# Mutations in a minibinder against a NUDIX domain-containing protein

The target was a NUDIX domain-containing protein from Amycolatopsis.

Target sequence: MPDEWFVAADGRRRWGRYGAAGILAATRPPRRVLLVRRAGWVHGGRGQWSIPGGALLAGETAIEAAAREFAEEMGSLPAWHPLDRYVDDVVPGEWSYTTILAECADQPDYSATLSDEHDEHVWAPVDEARRMDLFAPFARVLPRLLATLDVRSGR

Starting binder sequence: MRFEPLSNEDYQILIAYQYIAQNRDVDSEELKRRIFALIRENPDLSPEDFRERVREIIAEVRAAQ

Folding the sequences together gives this model.
């Protein structure tokens, strides 16, 4: 769980005063992406699909937060090769969401280890992921993330 | 909105958390302390060499507990 609510300059409440971060884990082609469905009690987007992630702690970089949240939420990590990061300055100078792009050699089954913040996970084919009921902030950036995966991947 | 390359240190941090999560039977605070010291002192290790050094640290901490 993020530490606290924060009212940003745009007047909206944001979870975590230091921003947030997550990881888009994707297989090599035929490409699948790891998505998790937000539990009914979480803030915003409950029941919708997104990536593992959460708020930064004080003194934590976005990279550290993304890794920590992934480990906490999923219980184990795939054999990944990080490729790039995408920084969304949602409130410029004040609040950002950072997404790590990572290509995975495997597709671990998280059924036994998924934390209670999420009630389901799937390694979804990219075409299906685009049509799922995605958390709106993630849905808006997903096409750019996928395009970058295609450019950056070790093809 | 922008893409930014990952530094070698970013890679090392991501790898560190991967190993910590895979070794829940080992004291995570001690692992963090030792691995982050490794990162600070060895910023240019290849991913392969870094993984080997991290595996050594994990074995040592496990043996001491």
């Amino acid at each position: 769980m993020p530490d606290e609510w924060f009212v940003a300059a745009d007047g909206r409440r944001r979870w975590g005063r230091y921003g947030a971060a997550g990881i888009l884990a994707a297989t090599r082609p035929p490409r699948r992406v790891l998505l998790v469905r937000r539990a009914g009690w979480v803030h915003g987007g409950r029941g919708q699909w997104s990536i593992p992630g959460g708020a930064l702690l004080a003194g934590e970089t976005a990279i550290e937060a993304a890794a920590r949240e992934f480990a906490e939420e999923m219980g184990s990590l795939p054999a990944w090769h990080p490729l790039d990061r995408y920084v969304d300055d949602v409130v410029p100078g004040e609040w950002s969401y950072t997404t790590i792009l990572a290509e995975c050699a495997d597709q671990p089954d998280y059924s036994a280890t998924l934390s209670d913040e999420h009630d389901e996970h799937v390694w979804a084919p990219v075409d299906e992921a685009r049509r799922m009921d995605l958390f709106a902030p993630f849905a808006r950036v997903l096409p750019r993330l996928l395009a970058t995966l295609d450019v950056r991947s070790g093809r | 909105m922008r893409f930014e390359p990952l530094s070698n240190e970013d890679y090392q941090i991501l790898i560190a958390y991967q190993y910590i999560a895979q070794n829940r039977d080992v004291d995570s605070e001690e692992l963090k302390r030792r691995i982050f010291a490794l990162i600070r002192e060895n910023p240019d290790l290849s991913p392969e060499d870094f993984r080997e050094r991290v595996r050594e640290i994990i074995a040592e901490v496990r043996a001491a507990q």

All structures and changes in binding described here were predicted by computation, and none was measured.

## Trial 1: Arg2Val and Phe3Ile

Arg2Val and Phe3Ile, in the binder's N-terminal loop, left predicted binding about the same as in the starting design. Val2 kept the backbone hydrogen bond with target Val87, but gave up arginine's packing there and its salt bridge to target Asp89. Ile3 still touched target Asp84, Tyr86 and Thr148, though it fell short of Leu101 and Leu145. The lost contacts seemed dispensable, but neither mutation was kept.

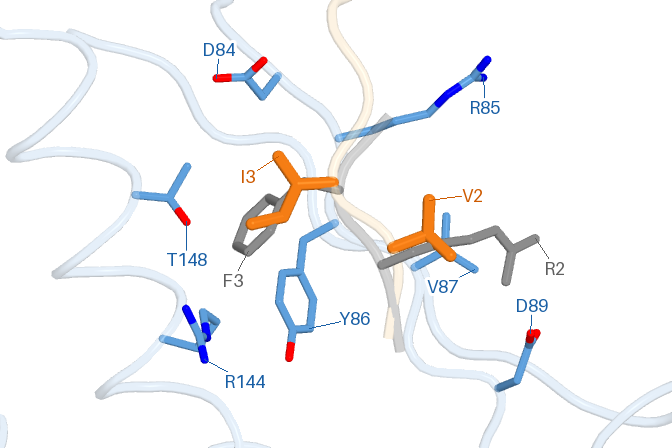
Arg2Val and Phe3Ile near target Tyr86, Val87 and Asp89, with old side chains in gray, new ones in orange and target residues in blue. Only one of the repeated predictions is pictured each time, with dashes for its possible hydrogen bonds; the text counts only contacts that most of the models share.

## Trial 2: Gln18Arg, Ala21Ser and Lys32Arg

Together, Gln18Arg and Ala21Ser in helix 1 and Lys32Arg in helix 2 were predicted to boost binding. Gln18 had packed against target Leu77 and hydrogen-bonded to the Pro78 backbone. Arg18 did both, and also reached Ala79 and the Leu77 backbone. Ser21 exchanged alanine's packing on target Leu77 for a hydrogen bond to its backbone and contact with Ser76. Position 32 had no lasting target contact with either residue. Hydrogen-bond donors probably suited the exposed backbone of this target loop, although no mutation was tested alone. All three entered the working design.

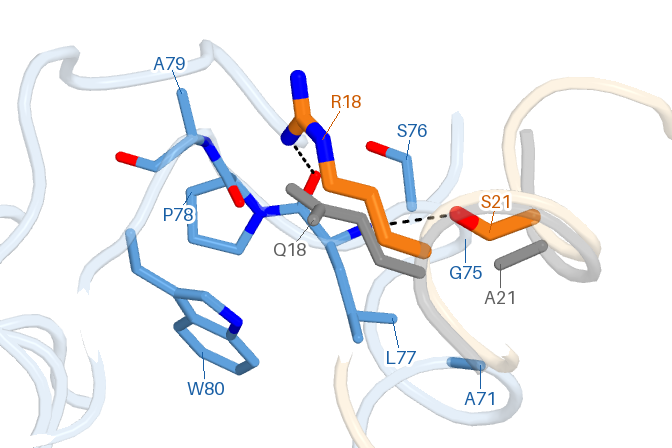
Gln18Arg and Ala21Ser beside target Ser76, Leu77, Pro78 and Ala79.

## Trial 3: Leu6Met

Leu6Met, in the loop before helix 1, underperformed the working design in silico. Methionine lay against target Pro82, Asp84 and Arg85 just as leucine had, so the contacts did not explain the decline. A branched, less flexible side chain may have fitted better, and Leu6 stayed.

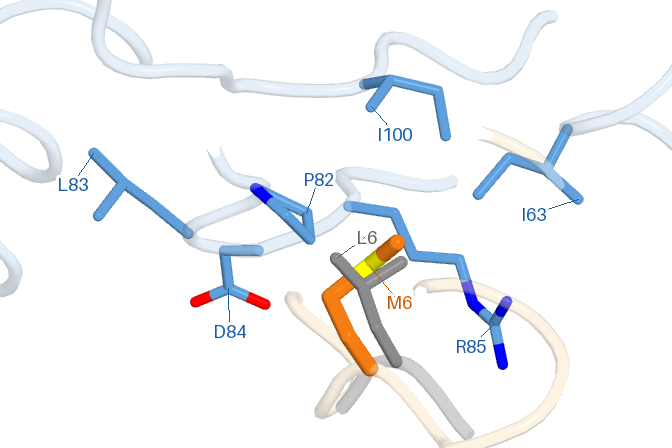
Leu6Met with target Pro82, Asp84 and Arg85.

## Trial 4: Leu14Val

With Leu14Val in helix 1, the binder ranked far lower. Leu14 had rested on target Ile63 and Pro82, whereas the variant could not be placed reliably on the target. Valine is also hydrophobic but is shorter, which suggested that this nonpolar patch needed leucine's reach. The mutation was discarded.

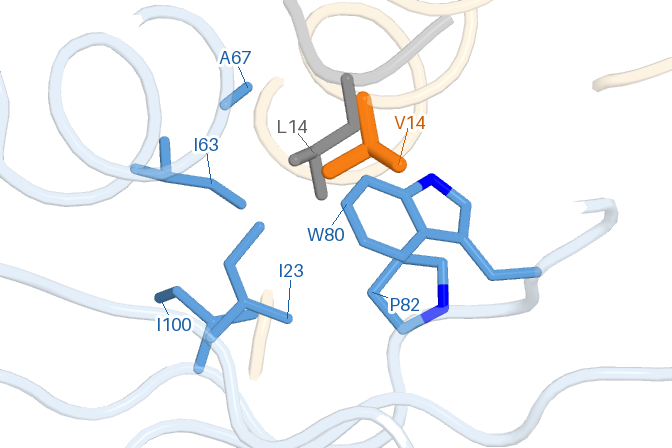
Leu14Val among target Ile63, Ala67, Trp80 and Pro82.

## Trial 5: Phe3Trp, Asp10Asn and Tyr17Trp

The predicted effect of Phe3Trp, Asp10Asn and Tyr17Trp was negative, and they were dropped. Trp3 retained phenylalanine's partners and added target Arg85. In helix 1, Asn10 still met target Ile63, and Trp17 still met target Ala67 and Arg68. Elsewhere, binder Leu6 lost its packing on target Arg85, as did binder Arg24 on target Gly75. The larger rings may have shifted the binder, but their effect could not be separated from the loss of charge at position 10.

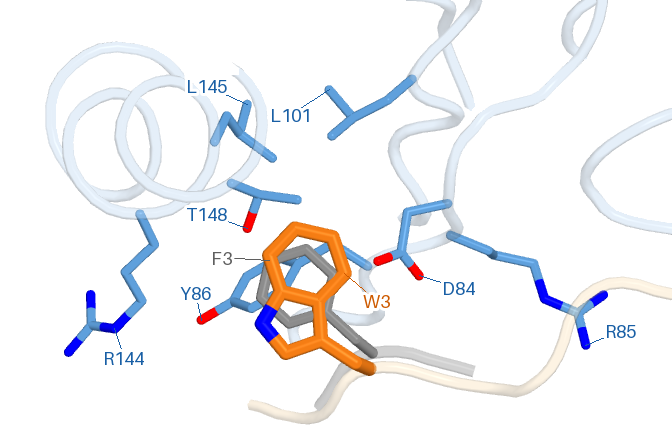
Phe3Trp near target Arg85, Tyr86, Leu101 and Leu145.

## Trial 6: Phe3Leu, Leu6Met and Ile13Met

Combining Phe3Leu, Leu6Met and Ile13Met was predicted to diminish binding. Phe3 and Leu6 had lain along the target strand around Asp84, while Ile13 in helix 1 had touched target Ile63 and Glu64. No dependable model of the new contacts emerged. Leu6Met had already been unfavorable alone and may have contributed again. The working design was unchanged.

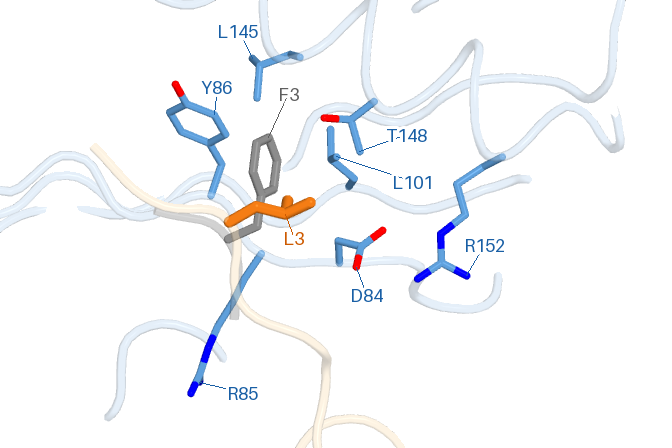
Phe3Leu with target Tyr86, Leu101, Leu145 and Thr148.

## Trial 7: Leu6Ile and Arg18Gly

The variant carrying Leu6Ile and Arg18Gly ranked lower and was set aside. Its position on the target was uncertain. Glycine had no side chain to replace arginine's hydrogen bonds to target Leu77 and Pro78, and isoleucine's different branching may have fitted poorly beside target Pro82. Either could have been responsible.

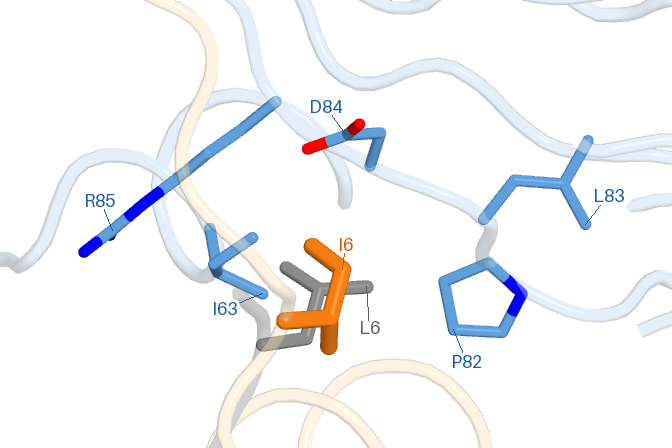
Leu6Ile beside target Pro82, Leu83, Asp84 and Arg85.

## Trial 8: Leu14Asn and Arg18Met

Leu14Asn with Arg18Met had a strongly negative predicted effect, and neither was retained. The complex could not be modelled with confidence. Asparagine put a short polar group where leucine had covered target Ile63 and Pro82, while methionine lacked arginine's donors for the target backbone. Given trial 4, losing Leu14 was a plausible main cause.

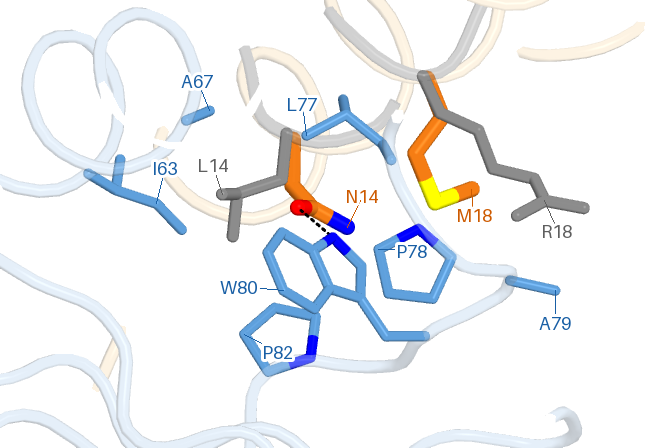
Leu14Asn and Arg18Met with target Ile63, Leu77, Pro78 and Pro82.

## Trial 9: Glu4Gln and Arg24Met

The loop mutations Glu4Gln and Arg24Met underperformed in silico and were not kept. Gln4 preserved the backbone hydrogen bonds to target Asp84 and Arg85 but, being neutral, lost the salt bridge to Arg85. Arg24 had packed against target Gly75 and bonded to its backbone, whereas Met24 found no stable partner. Binder Arg2 also lost its salt bridge to target Asp89. These polar losses at both ends of the interface may have added up.

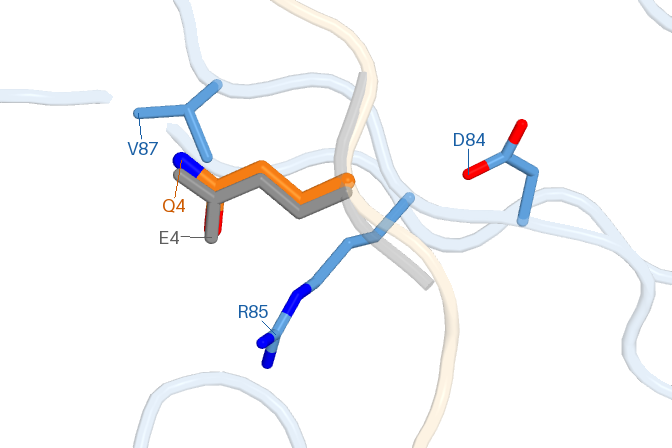
Glu4Gln next to target Asp84, Arg85 and Val87.

## Trial 10: Arg2Asn, Phe3Asn and Asp10Glu

Arg2Asn, Phe3Asn and Asp10Glu were jointly predicted to diminish binding. Asn2 held the backbone pairing with target Val87 but lost the Asp89 salt bridge, while Glu10 gained one with target Arg85. Asn3 offered only a hydrogen bond to target Thr148 in place of phenylalanine's broad packing. Since Arg2 had been replaceable in trial 1, the missing hydrophobic group at position 3 was the likelier cause. None was carried forward.

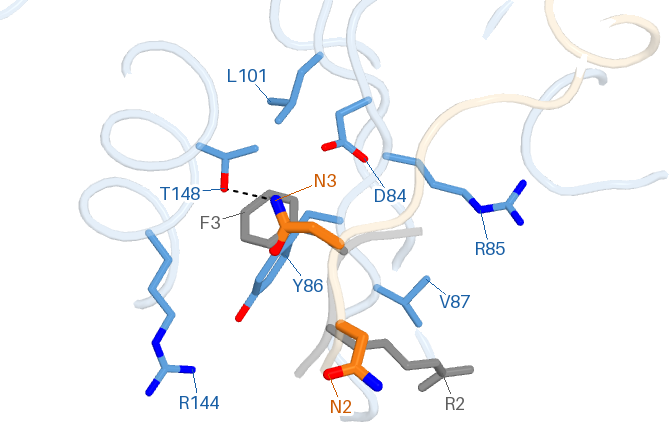
Arg2Asn and Phe3Asn near target Tyr86, Val87 and Thr148.

## Trial 11: Arg2Ser, Glu4Gly and Ser21Thr

A binder with Arg2Ser, Glu4Gly and Ser21Thr ranked about level with the working design and did not replace it. The salt bridges to target Asp89 and Arg85 disappeared, and Thr21 only grazed the target loop to which serine had bonded. Ser2 and Gly4 nevertheless kept their backbone hydrogen bonds with target Val87 and Arg85. Main-chain pairing along this strand thus appeared to matter more than the charges.

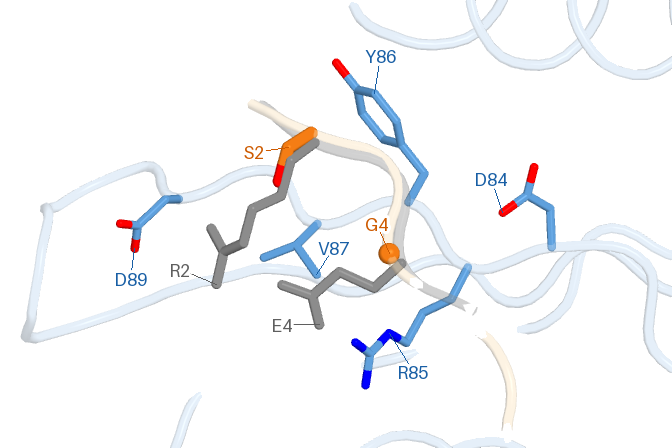
Arg2Ser and Glu4Gly along target Arg85, Val87 and Asp89.

## Trial 12: Asp10Pro and Tyr17Met

For Asp10Pro and Tyr17Met, both in helix 1, the predicted effect was negative. Position 10 moved from target Ile63 to Pro82. Met17 kept tyrosine's contacts with target Ala67 and Arg68 and added Glu64, but binder Phe3, Glu4 and Ser21 each lost some packing. Proline may have distorted the helix, or the aromatic ring may have been missed. Both mutations were dropped.

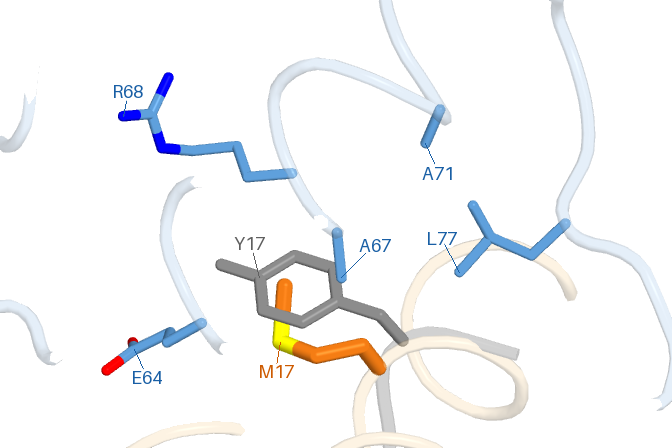
Tyr17Met facing target Glu64, Ala67 and Arg68.

## Trial 13: Tyr11Leu

Tyr11Leu, in helix 1, outperformed the working design in silico and was adopted. Leucine touched target Pro82 as tyrosine had, and binder Arg18 lost its hydrogen bond to target Leu77, so the contacts offered no clear reason for the gain. A compact aliphatic side chain may have suited the proline ring, or leucine may have steadied the helix.

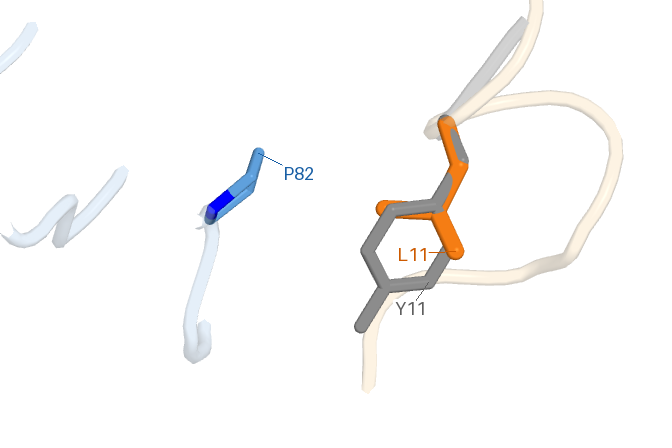
Tyr11Leu beside target Pro82.

## Trial 14: Leu14Gln, Arg18Gln and Gln22Gly

Leu14Gln, Arg18Gln and Gln22Gly, all in helix 1, were predicted to diminish binding greatly and were rejected. No trustworthy bound arrangement was found. Beforehand, Arg18 had packed against target Leu77 and Ala79, and Gln22 had only brushed Leu77. Because the starting design had accommodated Gln18, a polar residue at position 14, facing target Ile63 and Pro82, was more suspect. Glycine could also have loosened the helix.

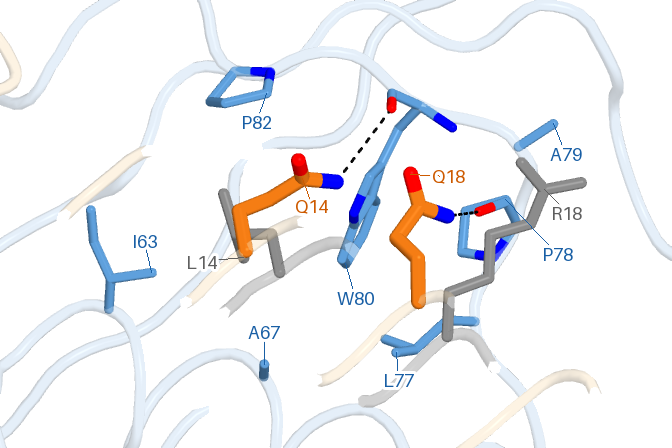
Leu14Gln and Arg18Gln with target Ile63, Leu77, Ala79 and Pro82.

## Trial 15: Ile13Val and Leu31Ala

The binder ranked higher with Ile13Val in helix 1 and Leu31Ala in helix 2, and both joined the working design. Val13 maintained the contacts with target Ile63 and Glu64, while position 31 made no persistent target contact before or after. Binder Arg24 lost its packing on target Gly75 and gained a hydrogen bond to the backbone of target Ala71. The smaller side chains may have let the helices settle differently, but neither could be credited alone.

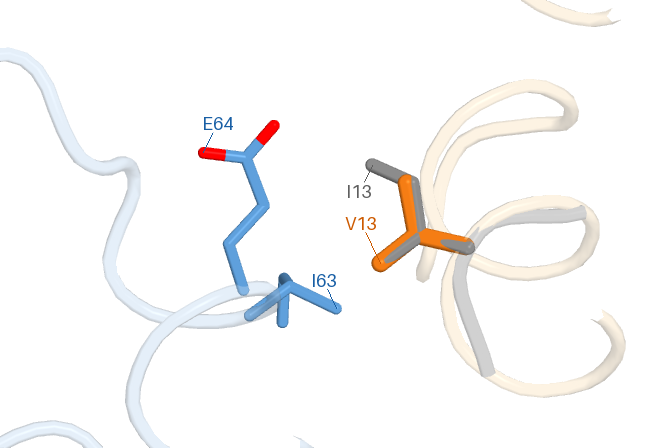
Ile13Val against target Ile63 and Glu64.

## Trial 16: Phe3Asn, Glu4Gly and Glu9Ala

In silico, the combination of Phe3Asn, Glu4Gly and Glu9Ala underperformed. Asn3 again traded extensive packing for a hydrogen bond to target Thr148. Gly4 kept its backbone bonds but lost the packing and salt bridge with target Arg85, which paired with binder Asp10 instead. Position 9, in helix 1, had no regular target partner in either form. As Glu4Gly had been tolerated in trial 11, Phe3Asn was the most probable cause. The working design stood.

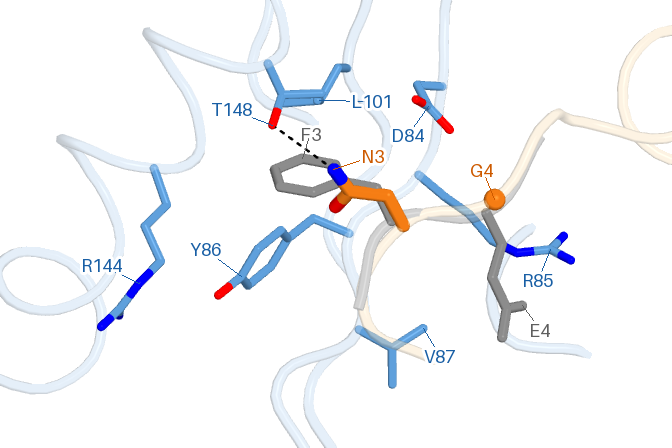
Phe3Asn and Glu4Gly near target Arg85, Tyr86 and Thr148.

## Trial 17: Asp10Leu and Arg18Asn

Asp10Leu together with Arg18Asn ranked far lower, and the pair was discarded. Asp10 had touched target Ile63, and Arg18 had lain across target Leu77 and Ala79, but the variant's contacts were too uncertain to interpret. Asparagine may have been too short to span that loop, and leucine removed a negative charge near target Arg85.

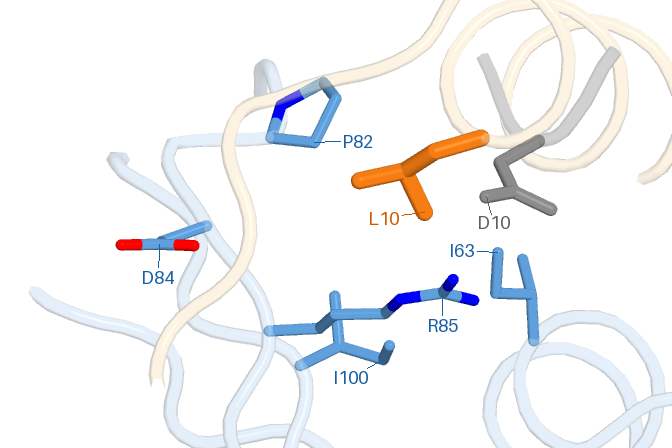
Asp10Leu with target Ile63, Pro82 and Arg85.

## Trial 18: Met1Ser and Pro5Gly

Met1Ser and Pro5Gly, in the N-terminal loop, had a positive predicted effect and were both kept. Met1 had packed against target Tyr86, Asp88 and Arg144. Ser1 stayed on Tyr86 and formed hydrogen bonds to Asp88 and the Asp89 backbone. Pro5 had only skimmed target Asp84 and Arg85, whereas the Gly5 backbone hydrogen-bonded to both. Glycine's flexibility and free amide may have helped the loop follow the target strand, though the two contributions were not separated.

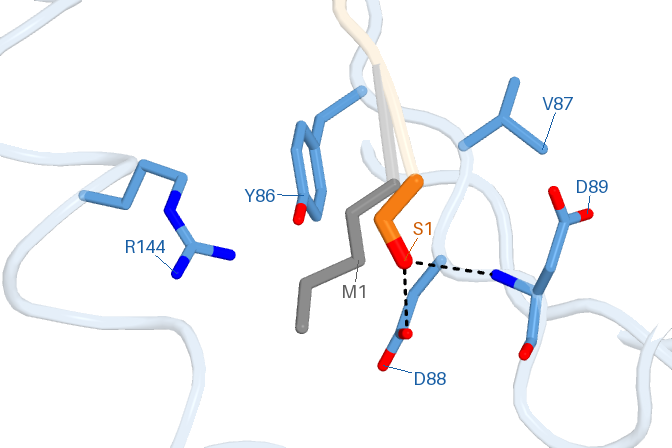
Met1Ser beside target Tyr86, Asp88 and Asp89.

## The final design

The best design overall carried Met1Ser, Pro5Gly, Tyr11Leu, Ile13Val, Gln18Arg, Ala21Ser, Leu31Ala and Lys32Arg. It ranked far higher than the starting design, and its interface was predicted with confidence.

Final binder sequence: SRFEGLSNEDLQVLIAYRYISQNRDVDSEEARRRIFALIRENPDLSPEDFRERVREIIAEVRAAQ

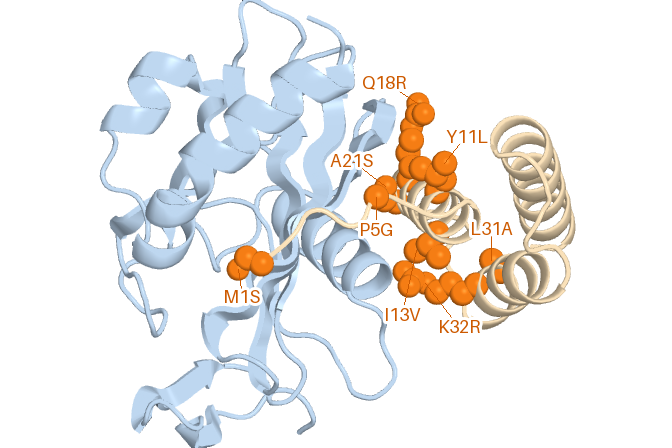
The whole final complex, with the target in pale blue, the binder in pale orange and side chains that differ from the start as orange spheres.

## What the predictions favored for this target

The predictions favored leucines at binder positions 6, 11 and 14, clustered around target Pro82, with Leu14 also reaching target Ile63. Every variant that shortened Leu14 or made it polar ranked far lower. In single mutations, leucine also outranked methionine at position 6 and tyrosine at position 11. Binder Asp10, Val13 and Tyr17 extended the interface along the target helix from Ile63 to Arg68.

Along the target strand from Asp84 to Asp89, the favored binder loop paired through its backbone at positions 2, 4 and 5, with Ser1 and Gly5 preferred as a pair. Position 3 appeared to need a hydrophobic side chain, with phenylalanine retained and isoleucine tolerated, while the salt bridges from positions 2 and 4 seemed optional. At the target loop from Gly75 to Ala79, the predictions favored polar side chains able to pack and donate hydrogen bonds, as in binder Arg18, Ser21, Gln22 and Arg24.

The clearest changes to avoid were replacing Leu14 and placing methionine at position 6. On the weaker evidence of combined mutations, the predictions also disfavored asparagine, leucine or tryptophan at position 3, replacements of Asp10 or Tyr17, and short or nonpolar side chains at position 18.